The starting design is a 73-residue minibinder that lays its strands and two helices against the target, a DUF1805 domain-containing protein from a Bdellovibrionales bacterium.

Target sequence: MTLNGYEKMRLDLAMPLLIIRGKRGFVSNPYMNASVCSRKTKEACAIVAGEIHSHHEMIEAKVIEVSDTARALGVRVGMTGGEALARFK

Starting binder sequence: MEKIEAEFLGDGTFLLKSGKYSIIVNPKKAEFRMTKETYEELLKLSKNNPQAFKSEDYKLIEENGKYILRKIK

Folding the sequences together gives this model.
Amino acid sequence: MTLNGYEKMRLDLAMPLLIIRGKRGFVSNPYMNASVCSRKTKEACAIVAGEIHSHHEMIEAKVIEVSDTARALGVRVGMTGGEALARFK
Amino acid sequence: MEKIEAEFLGDGTFLLKSGKYSIIVNPKKAEFRMTKETYEELLKLSKNNPQAFKSEDYKLIEENGKYILRKIK
Repeated sequence: MTLNGYEKMRLDLAMPLLIIRGKRGFVSNPYMNASVCSRKTKEACAIVAGEIHSHHEMIEAKVIEVSDTARALGVRVGMTGGEALARFK
Repeated sequence: MEKIEAEFLGDGTFLLKSGKYSIIVNPKKAEFRMTKETYEELLKLSKNNPQAFKSEDYKLIEENGKYILRKIK
């Protein structure tokens, strides 16, 4: 899978913040919580976990949380980040 | 270990808190928004770990006493 057409964001504090944004939603590492996305917005977001140090590694990482909008787009816990990103184009 | 918290602000943005710092993240625009103090702390972190923050990857925009970092492709 390529990340062409996605926006990649990174900011390293005590731990890296890693975000990949598509047109319909984004994937993030666990700095945030998918239920927060659902409470305040229609944003589709999915949280991936594991040993992640780059955007490329998020493609194979496991989705552990899914916002309500992301679930409506077919994203489920246990998917890979790449499978979620395909739904967020 | 420093506690990291996120609070969703609406409109696709969220507030990221790490110790004393507050950073507003806007994934829709690929932007970070912060105070000058927070930006200076990011630069300090990057001195010891150049991979942590590469300021040359962002355009710095100063607006109303705040810094906006917009991703340069």

The binder's strands cover hydrophobic target residues including M9, L11, I19 and M32, while its helices sit by target L11 and D12. Every structure and effect here is computed, by comparing predicted interfaces, rather than measured. Each round makes swaps in the working design, the best binder so far.

The first round swaps L to T at position 16, P to A at 27 and A to Q at 52, where the old residues touch target Y31, I19 and D12, respectively. Is an improvement predicted? No, a step backward. No reliable pose emerges, perhaps because the smaller side chains give up hydrophobic contact.

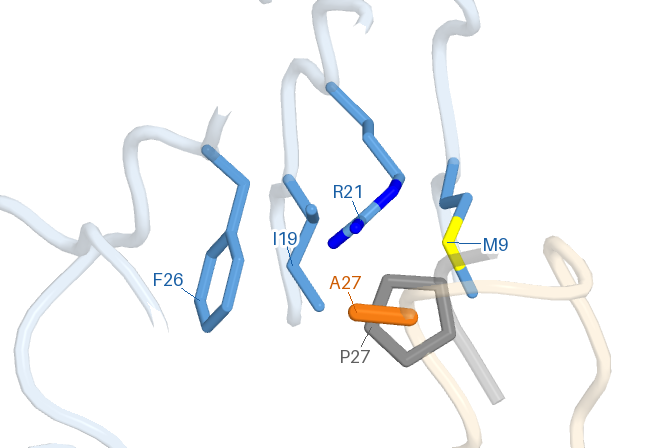
P to A at 27 near target I19 and F26, with old side chains gray, new ones orange and target residues blue. Throughout, dashed lines are the polar contacts of just the one model drawn; the text follows the consensus of the predictions, so the two can differ.

Next come G to R at position 12, P to W at 27 and F to W at 32. G12 grazes target T41 and E43, P27 meets target I19, and F32 covers target M9 and L11. True or false: predicted binding weakens? True. The placement becomes uncertain, and the added bulk may not fit.

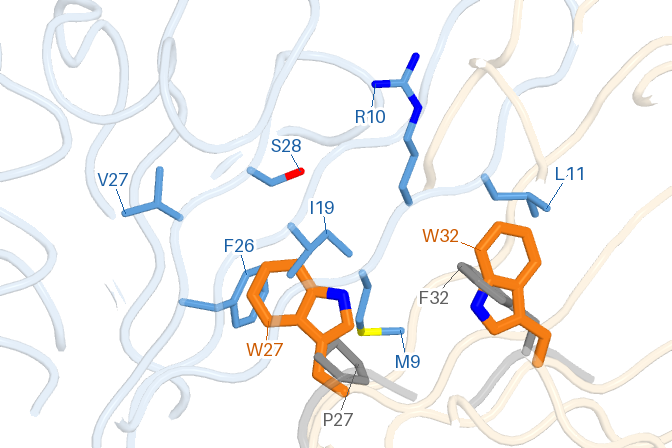
P to W at 27 and F to W at 32, overlaid on the earlier pose, near target M9, L11 and I19.

Do E to F at position 7, F to L at 14 and I to Y at 23 make a stronger predicted partner? Binder E7 has no steady contact, F14 touches target I19 and M32, and I23 touches target L11 and L13. The partner is weaker, with no dependable pose. Reshaping these hydrophobic contacts may spoil their fit.

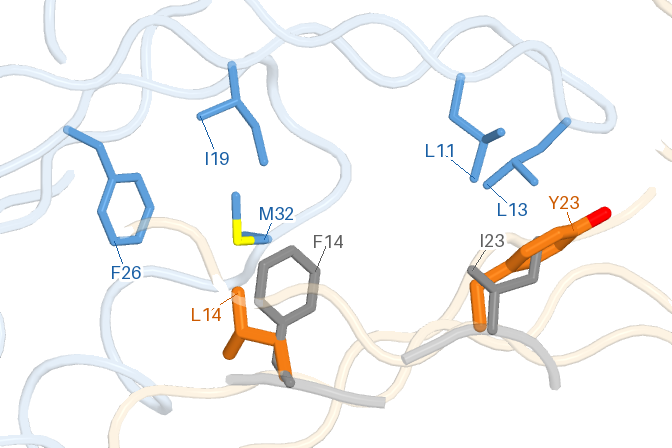
I to Y at 23 and F to L at 14 near target L11, L13, I19 and M32.

In the binder's first helix, L42 rests on target L11. Which way does L to V at position 42 push predicted binding? Sharply upward, and this becomes the working design. V42 still meets target L11, while binder F14 trades target I19 for F26 and C37, and binder L16 gains target M32. Some other contacts lapse, but the shorter side chain may let the binder settle better overall.

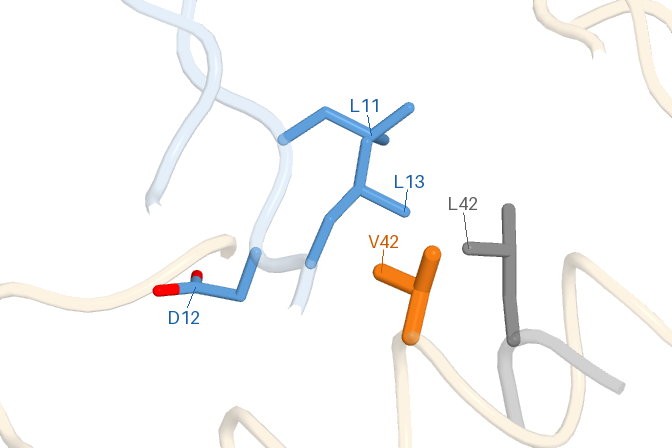
L to V at 42 near target L11, D12 and L13.

In the same helix, L45 lies against target D12 and L13. Is L to F at position 45 predicted to improve matters? No, the two are roughly equal, so L45 stays. The ring reaches target A14, but binder V42 loses target L11, possibly cancelling the gain.

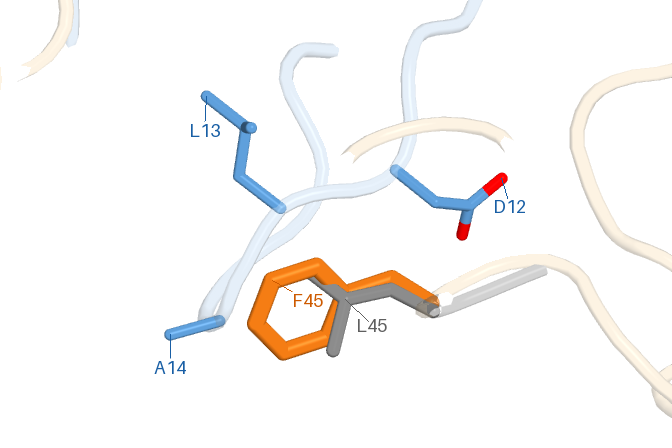
L to F at 45 near target D12, L13 and A14.

This round swaps F to V at position 8, Q to T at 51 and A to W at 52. F8 leans on target K40 and T41, Q51 makes a backbone hydrogen bond to target R10, and A52 skims target R10 and D12. True or false: predicted binding weakens? True, greatly. V8 meets target V36, C37 and K40, W52 meets target L11 and D12, and T51 loses the bond. Contacts with target Y31, L13 and I19 also lapse, suggesting a disturbed fit.

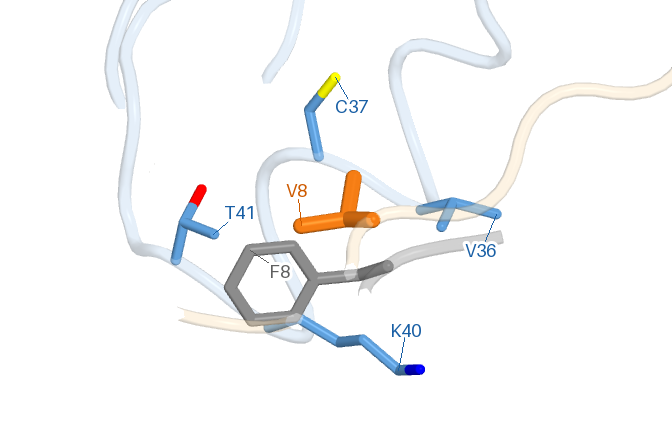
F to V at 8 near target V36, C37, K40 and T41.

Do E to D at position 7, K to I at 28 and V to D at 42 give a stronger predicted partner? Binder E7 brushes target V36, K28 forms a salt bridge with target E43, and V42 touches target L11. The partner is far weaker and has no settled pose. Losing the salt bridge and putting a charge against leucine are both plausible causes.

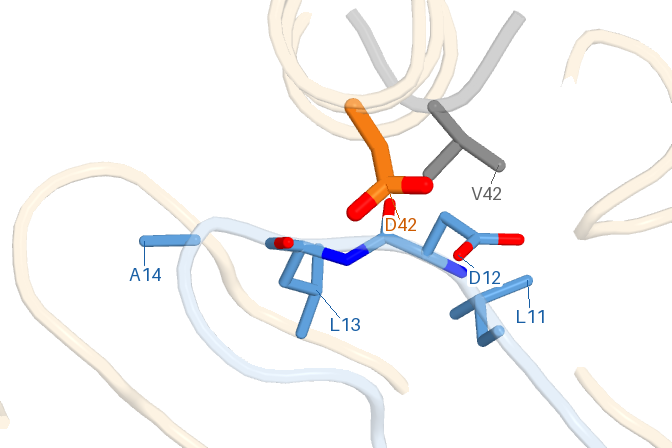
V to D at 42, overlaid on the earlier pose, near target L11 and D12.

In the binder's fourth strand, A30 touches target E7 and M9, and F32 spans target M9, R10, L11 and L17. Where do A to L at position 30 and F to N at 32 send predicted binding? Steeply downward. The pose is unresolved. Leucine may crowd its site, and polar asparagine probably cannot replace the ring's broad hydrophobic surface.

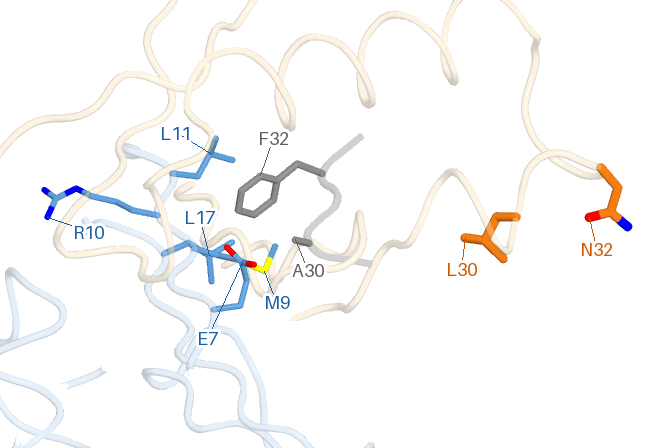
A to L at 30 and F to N at 32, overlaid on the earlier pose, near target E7, M9 and L11.

Now take I to V at position 4, A to S at 6 and F to I at 53. I4 touches target Y31, A6 touches target M32, and F53 meets target L11 and bonds through its backbone to target D12. Is an improvement predicted? No, a step backward. V4 keeps its contact and S6 hydrogen-bonds to target N33, but I53 hardly reaches the target. The new bond may not repay the lost packing.

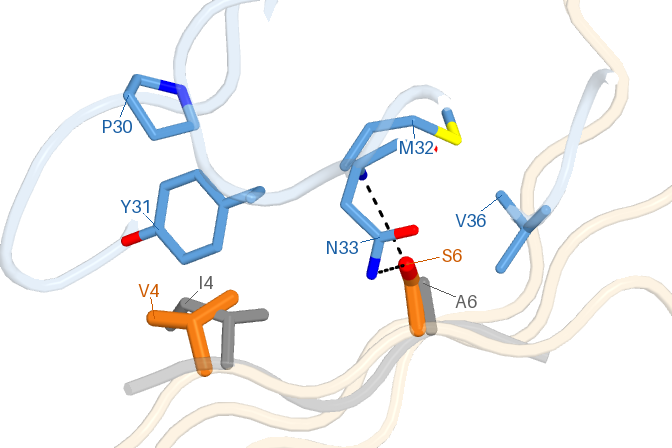
A to S at 6 and I to V at 4 near target Y31, M32 and N33.

Binder M1 has no steady contact, A30 meets target E7 and M9, and A52 skims target R10 and D12. True or false: M to K at position 1, A to I at 30 and A to Q at 52 weaken predicted binding? True, by a wide margin. No trustworthy pose appears. Position 30 may lack room, though the other swaps could also be responsible.

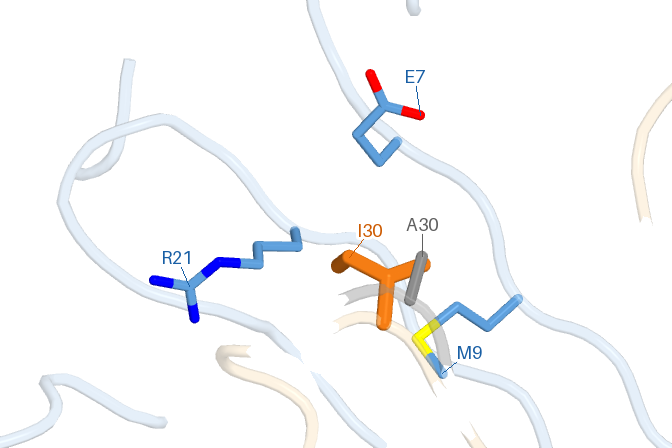
A to I at 30 near target E7, M9 and R21.

Binder A6 sits on target M32, and F32 covers target M9, R10, L11 and L17. Do A to N at position 6 and F to Y at 32 yield a stronger predicted partner? No, a much weaker one. N6 and Y32 hydrogen-bond to the backbone of target Y31 and R10, respectively, but Y32 loses target L17 and binder L16 loses target M32. These sites seem to prefer nonpolar packing.

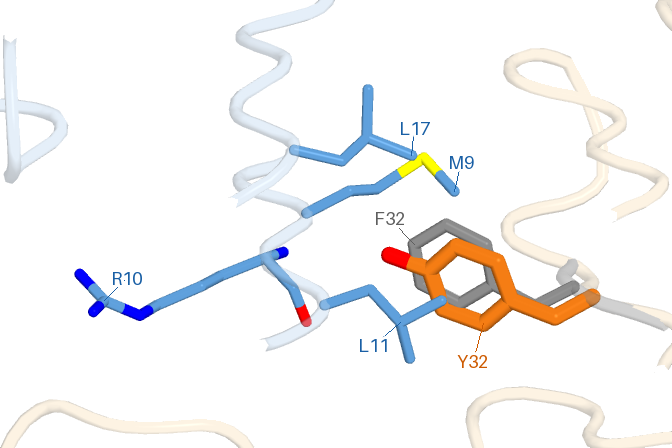
F to Y at 32 near target M9, R10, L11 and L17.

Which way do A to K at position 6 and K to L at 28 move predicted binding, given that A6 touches target M32 and K28 pairs with target E43? Far downward. K6 bonds to the backbone of target P30, while L28 touches E43 without a salt bridge. Lost charge pairing and lost packing on target M32 may both contribute.

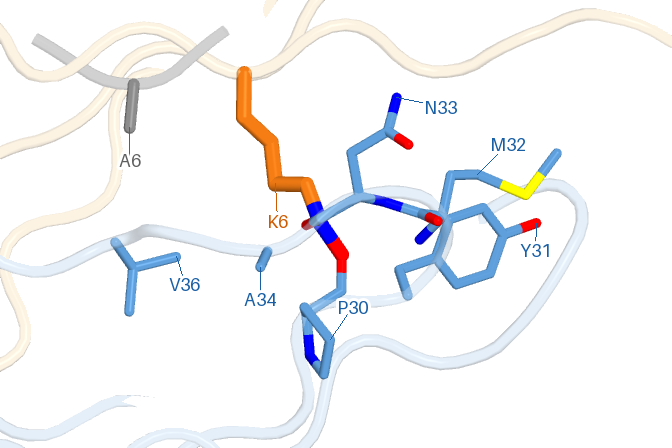
A to K at 6 near target P30, Y31 and M32.

Binder K71 and K73 both form salt bridges with target E7, and K71 also bonds to the backbone of target K8. Are K to Q at position 71 and K to H at 73 a predicted improvement? No, a large step backward. Q71 keeps the backbone bond and H73 hydrogen-bonds to target E7, but the salt bridges vanish, suggesting that positive charge matters here. Binder L16 also loses target Y31 and M32.

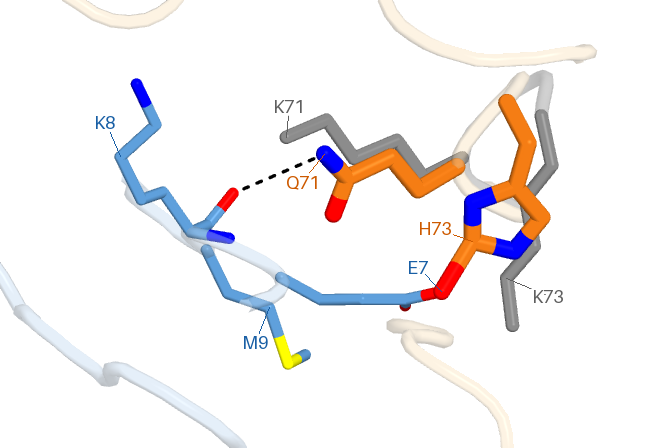
K to Q at 71 and K to H at 73 near target E7, K8 and M9.

Binder V25 grazes target M9 and I19, beside F32 on target M9, R10, L11 and L17. True or false: V to L at position 25 and F to S at 32 weaken predicted binding? True, severely. No clear pose results, plausibly because serine leaves the hydrophobic patch uncovered.

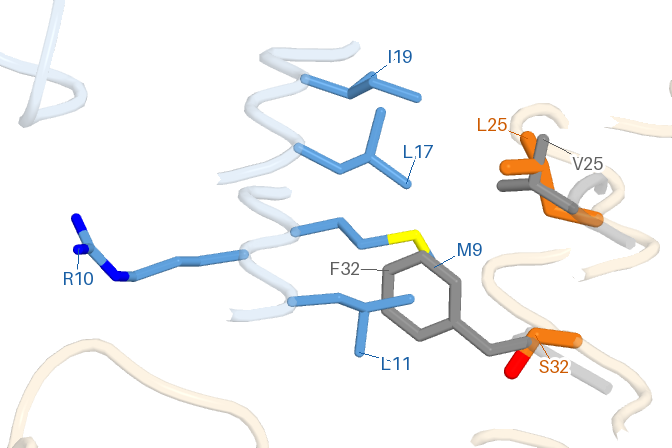
F to S at 32 and V to L at 25 near target M9, L11, L17 and I19.

Binder E31 only brushes target M9, and S46 rests against target D12. Do E to R at position 31 and S to E at 46 offer a stronger predicted partner? No, a far weaker one. The placement is unreliable, and repulsion between the new glutamate and target D12 is one possible reason.

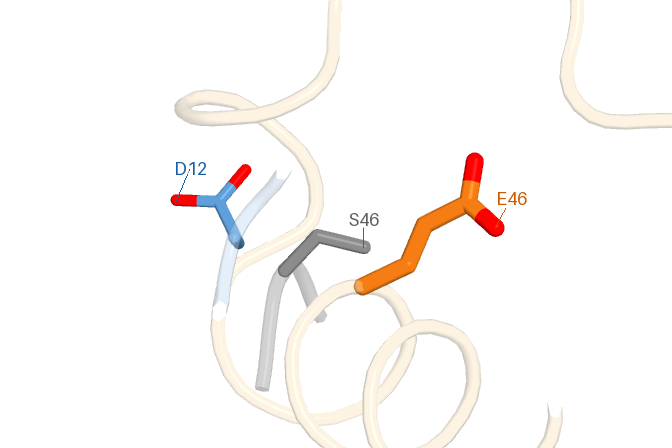
S to E at 46, overlaid on the earlier pose, near target D12.

Binder F8 lies on target K40 and T41, and P27 on target I19 and F26. Where do F to Q at position 8 and P to L at 27 take predicted binding? Upward, and both join the working design. Q8 hydrogen-bonds to target T41 and to the backbone of target C37, R39, K40 and T41, while L27 keeps proline's partners. An amide likely suits this exposed backbone, although the swaps are not tested separately.

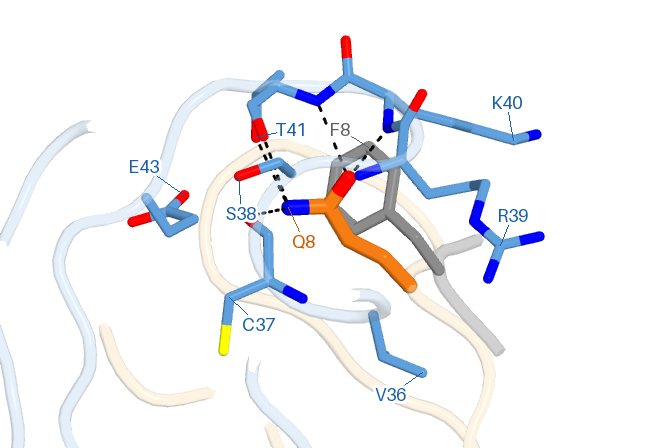
F to Q at 8 near target C37, R39, K40 and T41.

Consider L to Y at position 45, F to N at 53 and Y to I at 67. L45 touches target L13, F53 makes a backbone bond to target D12, and Y67 has no steady contact. Is an improvement predicted? Yes, and all are kept. Y45 spreads over target D12, L13 and A14, and binder V42 gains target D12, although K73 loses its salt bridge. N53 and I67 make no lasting contact. Phenylalanine at 45 covered the same residues without benefit, so contacts alone do not explain the gain.

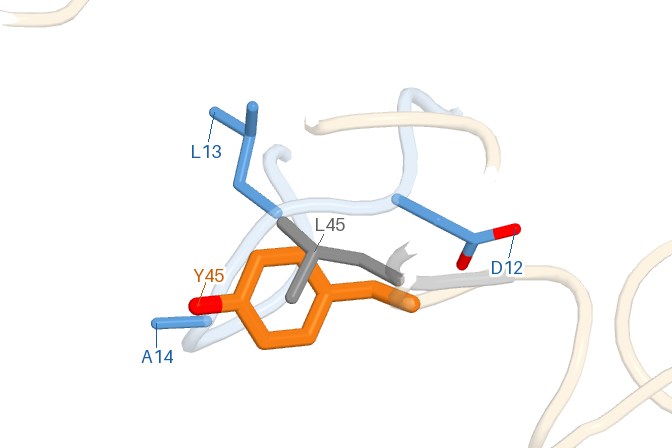
L to Y at 45 near target D12, L13 and A14.

This last working design is the best overall, with a confidently modelled interface and far better predicted binding than the start. It carries Q8, L27, V42, Y45, N53 and I67.

Final binder sequence: MEKIEAEQLGDGTFLLKSGKYSIIVNLKKAEFRMTKETYEEVLKYSKNNPQANKSEDYKLIEENGKIILRKIK

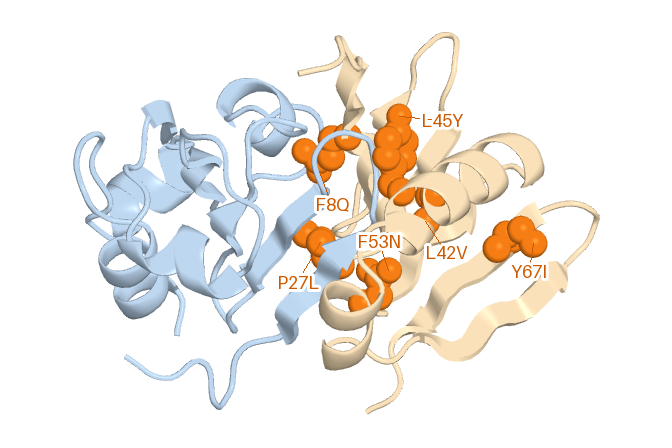
The final complex, with the target pale blue, the binder pale orange and side chains that differ from the start as orange spheres.

The predictions favor hydrophobic cover for target M9, L11, L13 and L17, supplied by binder F32, I23 and a compact V42, the only swap shown to help on its own. Binder F14 and L27 extend that cover to target F26, M32 and I19, and Y45 lies over target D12 to A14. Around this core they favor an amide at binder position 8 for the backbone near target T41, lysine at 71 facing target E7, and small residues at 6, 30 and 46.

The designs predicted to bind less well, all with combined swaps, caution against replacing binder F32, enlarging A30, making position 6 polar, placing acids at 42 or 46, and removing the lysines near target E7 and E43.